Tuning a minibinder against a Kosakonia immunity protein

The target is an Immunity 22 family protein from the bacterium Kosakonia, and the sequence used here may be just one domain of it.

Target sequence: MKNTLKMVKSSWKMESVTEPFFKYDDDGLEVYFMVFMGEDARNKDLNEYVSKNNLVSQDDIPDEDYNNAGYRIVHINFRSVSDFYFSDNSSGLSFYEESSTITPGFYEAIDGRKDKVGYVIIGHDLFVSIKGGHFTEYFTSL

The starting design is a helical minibinder of 82 residues: GYEDFNSDEKFLFNLYSFISESLTTFIRKSAEERPEYAEEFEELLKLNKEAIEKLEAGEISFEEARAAIVKVRSEALAVKNR

A model of the two together, with the target as the first chain:
Amino acid sequence: MKNTLKMVKSSWKMESVTEPFFKYDDDGLEVYFMVFMGEDARNKDLNEYVSKNNLVSQDDIPDEDYNNAGYRIVHINFRSVSDFYFSDNSSGLSFYEESSTITPGFYEAIDGRKDKVGYVIIGHDLFVSIKGGHFTEYFTSL
Amino acid sequence: GYEDFNSDEKFLFNLYSFISESLTTFIRKSAEERPEYAEEFEELLKLNKEAIEKLEAGEISFEEARAAIVKVRSEALAVKNR
């Protein structure tokens, strides 16, 4: 039985511009990356911008605010981390089924006996394995 | 500098530095893929670096640095998709 990765269910997707950032200290392992919250969230951001700035329409939104609508920084904290390591994607993914179809994202790591053994975060050029039981998440705007 | 920031400011500086570092990687990769726009990408790299340097030096506010970084991201995407 081979190991598998199962994407953590969420309303967001890891964004293609930024790599995940990691900080490890007394508060645990913190992970930050940019996510797209979906078209509904984007539309809400655009409408809120129009309303707050008394604009006539979305056509009047500056390009930078228009293009960043719907995006957030996700903050994930693993307080009970027993181990973590970084590698390139090729090396890290070699231990998982269907590794050629894995895309950047946040995953549960499932061993050959079907037990969740941790998490994996996959960036564009980065593989990170995290052994911890619990995480919290919250979002901040750009 | 950084050591003069309070706790909230240190967090924001680290967050904006993270975004800036990620943008640098994205822009360099985009310049390799679209060498015809190398000058535009080089200017964006300069603006990105200046935003963080000026923030650390206290020359611009956190709001100004955020705006500069957001603008760099928007323009980099636009140039890449041209």
């Amino acid at each position: 039985m081979k190991n598998t990765l199962k994407m953590v269910k969420s309303s967001w997707k890891m964004e293609s511009v930024t790599e995940p950032f990691f900080k490890y200290d007394d508060d645990g392992l913190e992970v930050y990356f940019m996510v797209f919250m979906g078209e509904d969230a984007r539309n809400k951001d655009l409408n809120e911008y129009v309303s707050k700035n008394n604009l006539v329409s979305q056509d009047d939104i500056p390009d930078e605010d228009y293009n960043n609508a719907g995006y957030r920084i996700v903050h994930i904290n693993f307080r009970s981390v027993s181990d973590f390591y970084f590698s390139d994607n090729s090396s890290g993914l070699s231990f998982y089924e269907e590794s050629s179809t894995i895309t950047p994202g946040f995953y549960e790591a499932i061993d050959g006996r079907k037990d969740k053994v941790g998490y994996v975060i996959i960036g564009h050029d980065l593989f990170v394995s995290i052994k911890g039981g619990h995480f919290t998440e919250y979002f901040t705007s750009l | 500098g950084y050591e003069d920031f309070n706790s909230d400011e240190k967090f924001l500086f680290n967050l904006y530095s993270f975004i800036s570092e990620s943008l640098t990687t994205f822009i360099r990769k985009s310049a390799e893929e679209r060498p015809e726009y190398a000058e535009e990408f080089e200017e964006l790299l300069k603006l990105n670096k200046e935003a963080i340097e000026k923030l650390e030096a206290g020359e611009i506010s956190f709001e100004e640095a955020r705006a500069a970084i957001v603008k760099v991201r928007s323009e980099a995407l636009a140039v890449k998709n041209r």

The site on the target spans strands bearing F21, Y32, M34, Y71, I73 and H75, a polar helical stretch with D63, E64, D65, N67 and N68, and the loop residues E15, V17, T18, E19, D125 and L142.

Every structure and effect below is computed by a prediction model, not measured. Each step makes a mutation in the template, meaning the best design so far. At the outset, the model cannot place the binder on the target with confidence.

1. Consider F26L. Relative to the template, the predicted affinity is lowered. The mutation trades an aromatic ring in the binder's first helix for a smaller, branched side chain. Neither version has a reliable pose, so there are no contacts to explain the difference, and F26 stays.

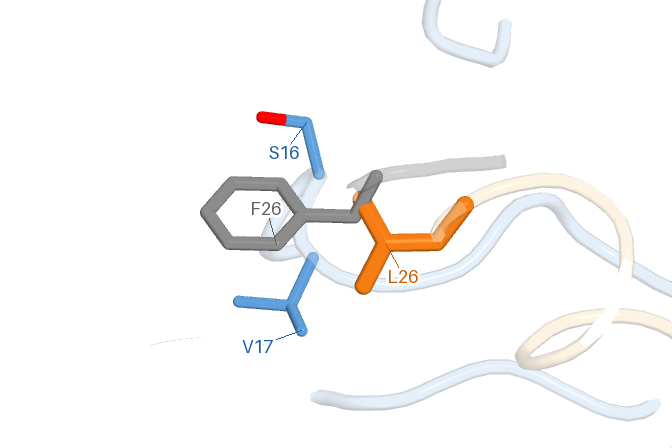
F26L near target S16 and V17, with the old side chain in gray, the new one in orange and target residues in blue. Here and below, any dashes link polar atoms that lie close in one sampled model; the text goes by what most predictions agree on, which may be fewer bonds.

2. The computed verdict on S22Q is detrimental. Also in the first helix, this mutation keeps the side chain polar but makes it longer. Space may be limited here, though with neither design confidently placed, that is only a guess. The starting design remains the template.

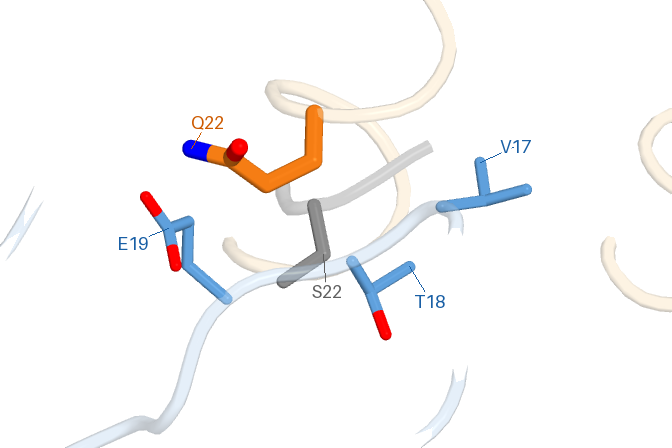
S22Q beside target V17, T18 and E19.

3. The K71R form of the binder is predicted to grip the target more tightly. The model now settles on a pose, in which R71, on the binder's third helix, forms a salt bridge with target E64. Lysine is positive too, so the gain may come from arginine's longer reach and its flat guanidinium group, which pairs well with a carboxylate. K71R becomes the template.

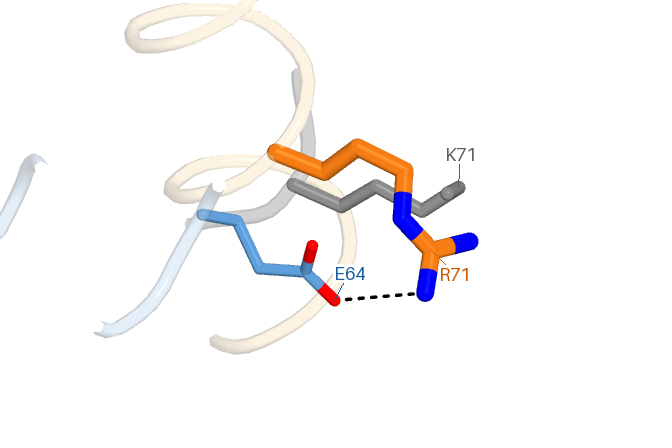
K71R with target E64.

4. Of the template and the Y16D variant, the better predicted binder is the template, by a wide margin. Y16 on the first helix rests against target L142, and with aspartate there the binder has no dependable placement. A short, charged side chain is probably a poor substitute for a broad ring covering a leucine.

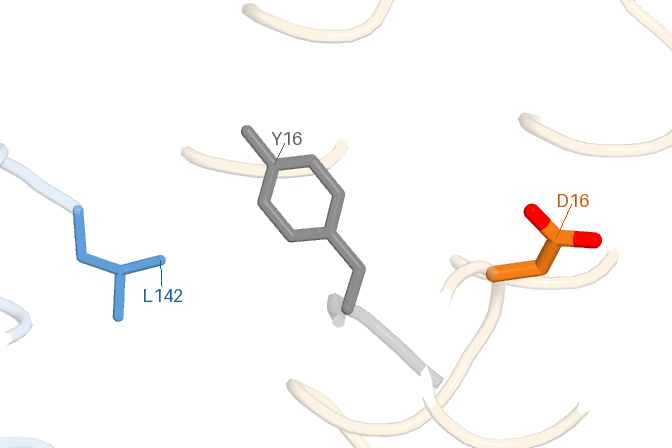
Y16D near target L142, with the variant laid onto the earlier design's pose.

5. The modelled interface of R71Q is likely worse than the template's. Glutamine only grazes target E64, where arginine makes a salt bridge, and new packing between binder S22 and target E19 does not make up the difference. This suggests that a neutral polar group cannot replace the charge pair. R71 is kept.

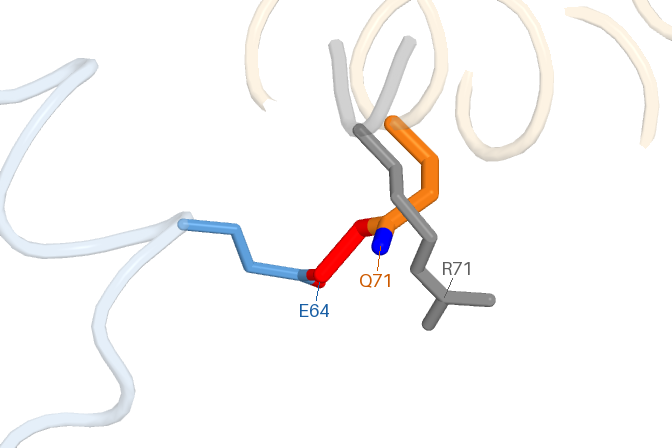
R71Q with target E64.

6. If I had to sum up the prediction for F11L in a word, it'd be neutral. F11 on the first helix lies against target Y32, whereas leucine finds no lasting partner. Binder L15 picks up Y32, which may compensate. Meanwhile, binder R66 gains a salt bridge with target D65 and loses its hydrogen bond to the backbone of target L142. The template keeps F11.

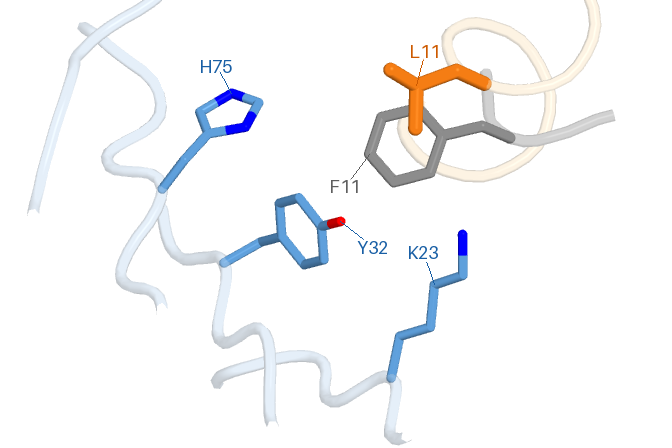
F11L among target K23, Y32 and H75.

7. Consider L15N, which lowers the expected affinity relative to the template. This first-helix leucine sits against the ring of target F21, and the asparagine variant cannot be placed reliably. The two side chains are fairly close in size, so the likely problem is a polar amide where the target offers a greasy surface. L15 stays.

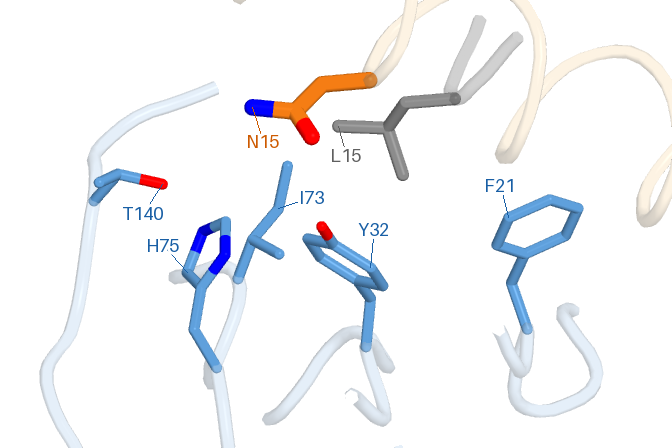
L15N with target F21, Y32, I73 and H75.

8. For V70N, the computed verdict is strongly detrimental. From the third helix, V70 nestles against target E64, N68 and L142, and with asparagine the pose becomes uncertain. Although two of those neighbors are polar, valine presumably fits against their carbon atoms and the leucine, a setting where an amide could shed water without finding good hydrogen bonds. The mutation is dropped.

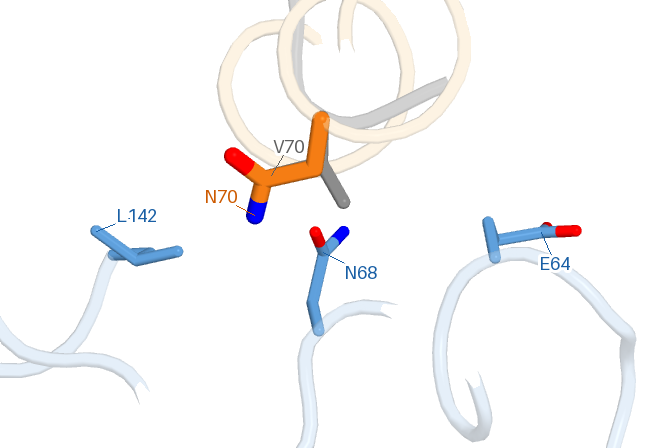
V70N among target E64, N68 and L142.

9. The L77Y form is predicted to hold the target less tightly than the template does. Leucine, farther along the third helix, presses on target V17, but tyrosine hardly reaches it. The larger side chain makes less contact, perhaps because its rigid ring cannot turn to fit the small valine. L77 is retained.

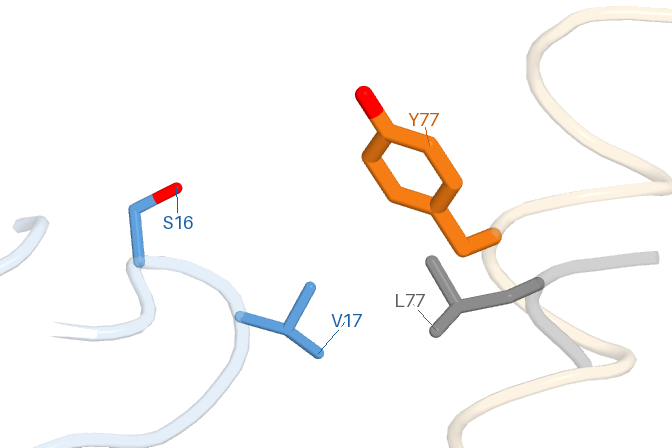
L77Y beside target S16 and V17.

10. Between the template and F11R, the model prefers the template by far. Binder F11 leans on target Y32, and arginine leaves the complex without a trustworthy pose. Since leucine gives up that contact at no apparent cost, losing the ring is unlikely to be the whole story. A long, charged side chain seems unwelcome by this aromatic patch.

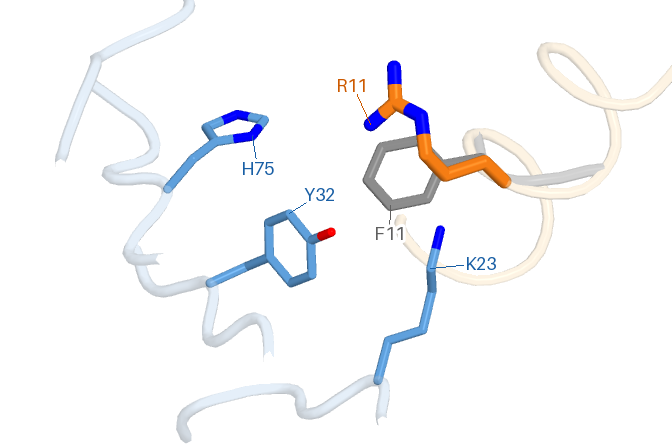
F11R overlaid on the earlier design's pose, near target K23, Y32 and H75.

11. The computed interface for R71E is likely much worse than the template's. The mutation replaces the binder's half of the salt bridge to target E64 with another negative charge, and no convincing pose remains. Repulsion would explain why glutamate fares worse than the similarly shaped, neutral glutamine. Arginine stays.

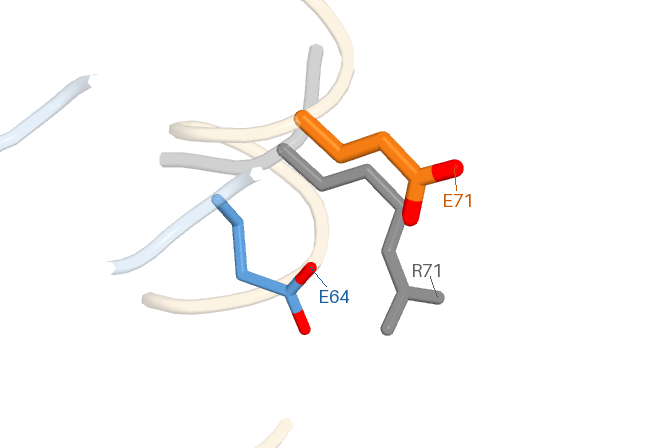
R71E with target E64.

12. Summed up briefly, the prediction for F26K is far worse. In the template, binder F26 covers target V17, while the lysine variant has no settled position. Lysine probably brings charge to a spot that favors a nonpolar surface. Leucine also falls short in step 1, on the starting design, so the ring's size or shape may matter too. F26 is kept.

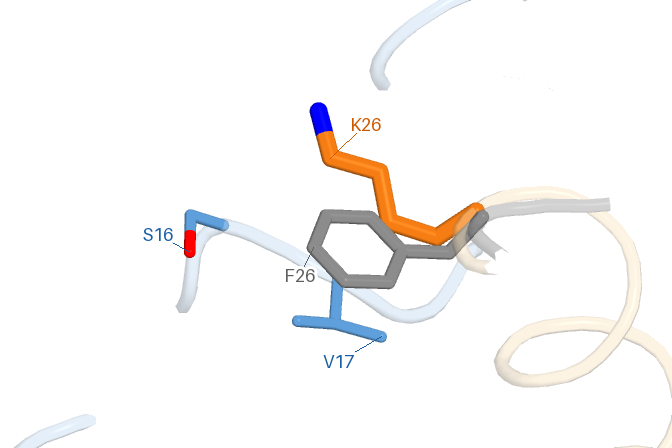
F26K near target S16 and V17, superimposed on the earlier design's pose.

13. Take S22M: predicted affinity falls below the template's. Binder S22 tucks against target T18 and hydrogen bonds to the backbone of target E19. Methionine has no hydroxyl to make that bond, and the model loses confidence in the pose. With glutamine also unfavorable, this close approach to the target's loop appears to suit a small polar residue, and serine remains.

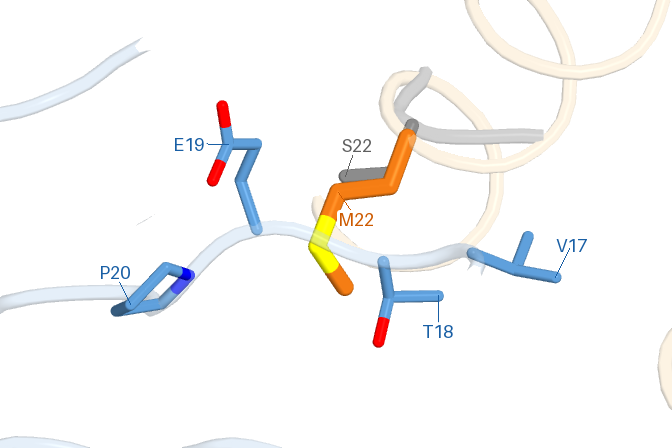
S22M laid onto the earlier design's pose, alongside target V17, T18, E19 and P20.

14. The model's verdict on F18N is beneficial. F18 on the first helix touches target E19, P20 and F21, while asparagine keeps only F21. Elsewhere, binder R66 gains a salt bridge with target D65. Removing a bulky ring may let the binder settle better, though the local contacts alone don't explain the gain. The template is now K71R + F18N.

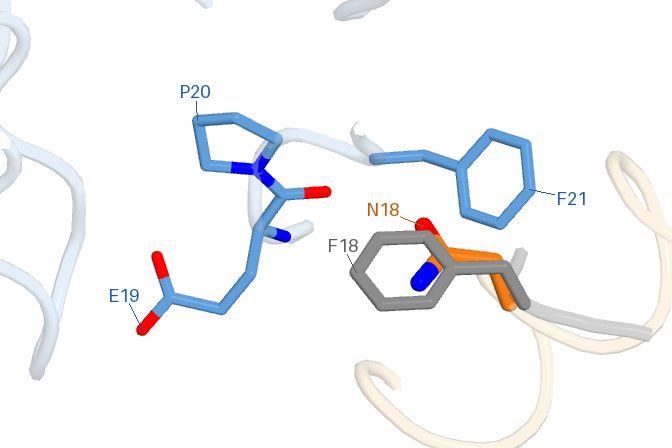
F18N beside target E19, P20 and F21.

15. The S74L form is expected to grip the target far less tightly. S74 on the third helix both touches and hydrogen bonds to target N67, and the leucine variant has no reliable pose. Leucine removes the hydroxyl and adds nonpolar bulk facing a polar helix, and either change could be responsible. The template is unchanged.

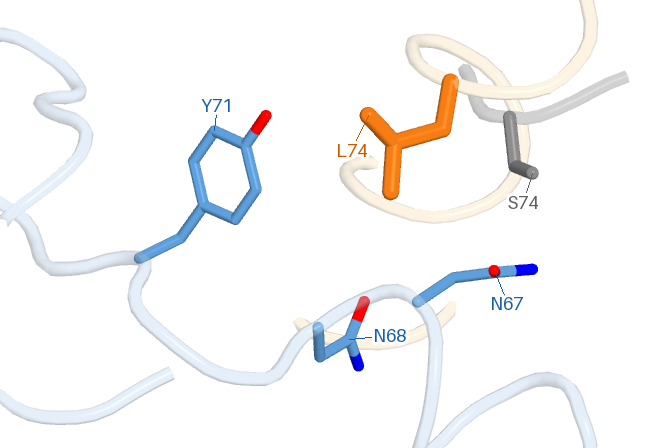
S74L with target N67, N68 and Y71.

16. Of the template and F11A, the better binder in the model is the template. Binder F11 now contacts both Y32 and H75 on the target, and alanine holds on to neither. Binder L15 picks up Y32, just as it does with F11L, so that shift alone doesn't guarantee a rescue. The templates differ, but the variants together suggest that position 11 needs some hydrophobic bulk.

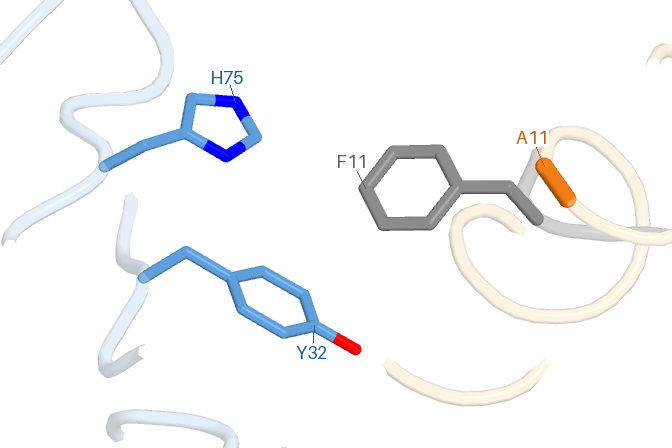
F11A near target Y32 and H75.

17. The predicted interface of A67R is likely better than the template's. Alanine on the third helix merely brushes target E64, whereas arginine forms salt bridges with both E64 and D65. Binder R66 gives up its own bridge to D65, and binder V70 regains contact with target L142. One long, positive side chain serving two adjacent acids plausibly accounts for the gain. A67R joins the template.

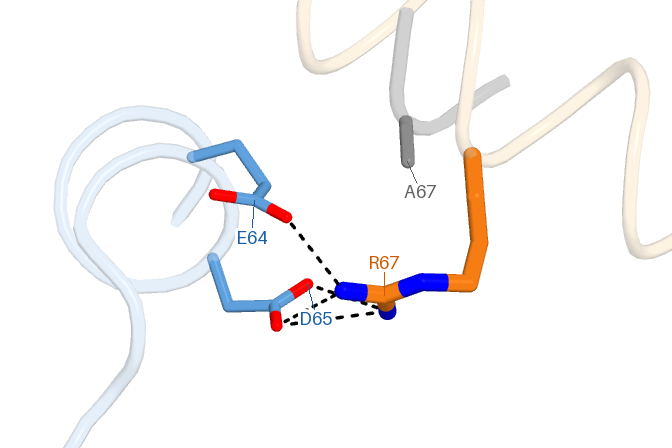
A67R with target E64 and D65.

18. In a word, the prediction for S74L on this new template is worse. Serine touches target E64 and hydrogen bonds to target N67, while leucine simply rests against N67. This time a pose survives: binder R66 and R71 gain salt bridges to target D65 and E64 respectively, and binder R67 adds packing on E64. However, binder V70 loses target L142, and binder R73 loses target Y71. The extra charge pairs apparently don't repay the lost hydrogen bond and packing, so S74 stays.

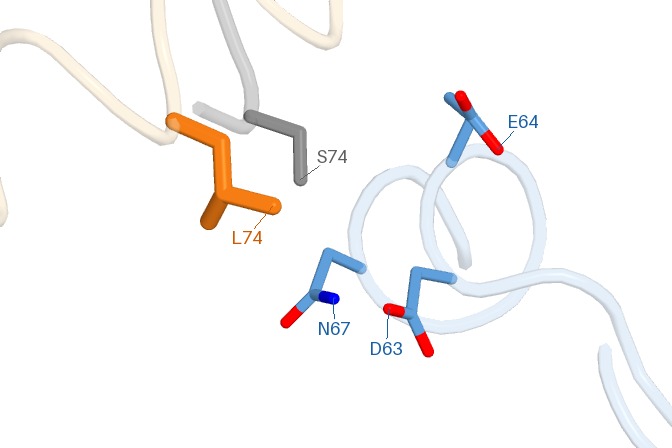
S74L with target D63, E64 and N67.

19. Consider V79L. Predicted affinity is neither appreciably raised nor lowered. Neither side chain at this third-helix position keeps up any contact with the target, which fits a conservative swap outside the interface. Binder I19 gains a contact with target T18 to no evident benefit, and the mutation is not carried forward.

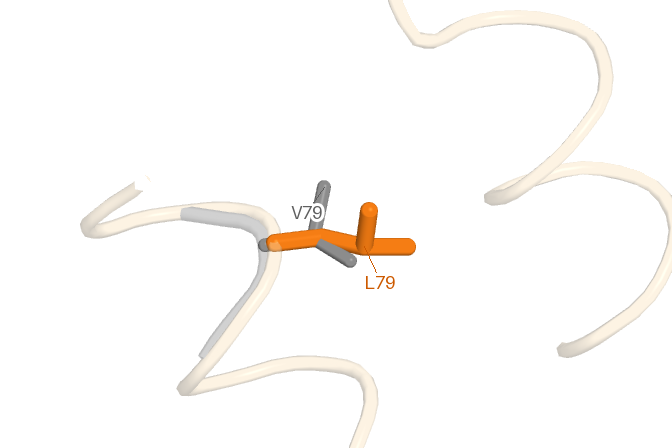
V79L, with no target residue close enough to be drawn.

The best design overall is F18N + A67R + K71R. It is predicted to bind far better than the starting design, and the model is confident in its interface.

Final sequence: GYEDFNSDEKFLFNLYSNISESLTTFIRKSAEERPEYAEEFEELLKLNKEAIEKLEAGEISFEEARRAIVRVRSEALAVKNR

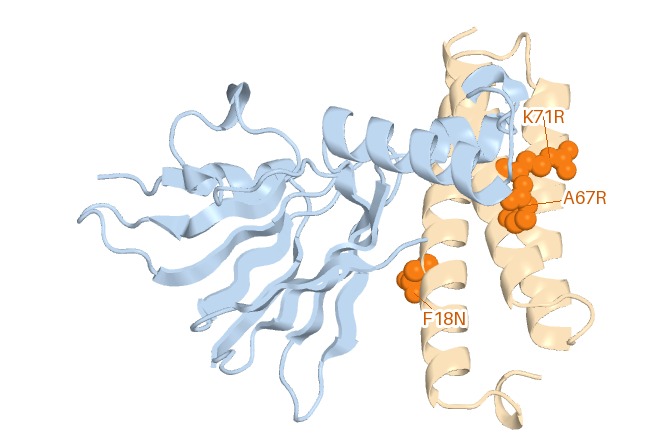
The whole final complex, with the target in pale blue, the binder in pale orange and the side chains that differ from the start as orange spheres.

So what does this target want from a binder? The predictions favor a largely hydrophobic face on the first helix: F11 against target Y32 and H75, L15 against target F21 and I73, Y16 against target L142, and F26 against target V17. The third helix adds V70 against target E64, N68 and L142, and L77 against target V17. Leucine is tolerated at binder position 11, but phenylalanine is preferred to leucine at 26, and leucine to tyrosine at 77.

Opposite the target's acidic E64 and D65, the predictions favor arginine. Binder R67 makes those salt bridges in the final model. Arginine is also the best residue tried at 71, although its own bridge is absent from the final interface. Other contacts are untested by mutation: binder I19 and R66 meet target L142, binder K29 pairs with target D125, and binder R73 pairs with target E15 while lying against M34 and Y71.

Small polar side chains are favored at binder positions 22 and 74, where serines hydrogen bond to the target's E19 backbone and N67 respectively. At 18, asparagine outperforms phenylalanine despite touching less of the target. The changes to avoid, by these predictions, are charge at binder positions 11, 16 and 26, a polar amide at 15 or 70, an acid at 71, and extra bulk in place of either serine.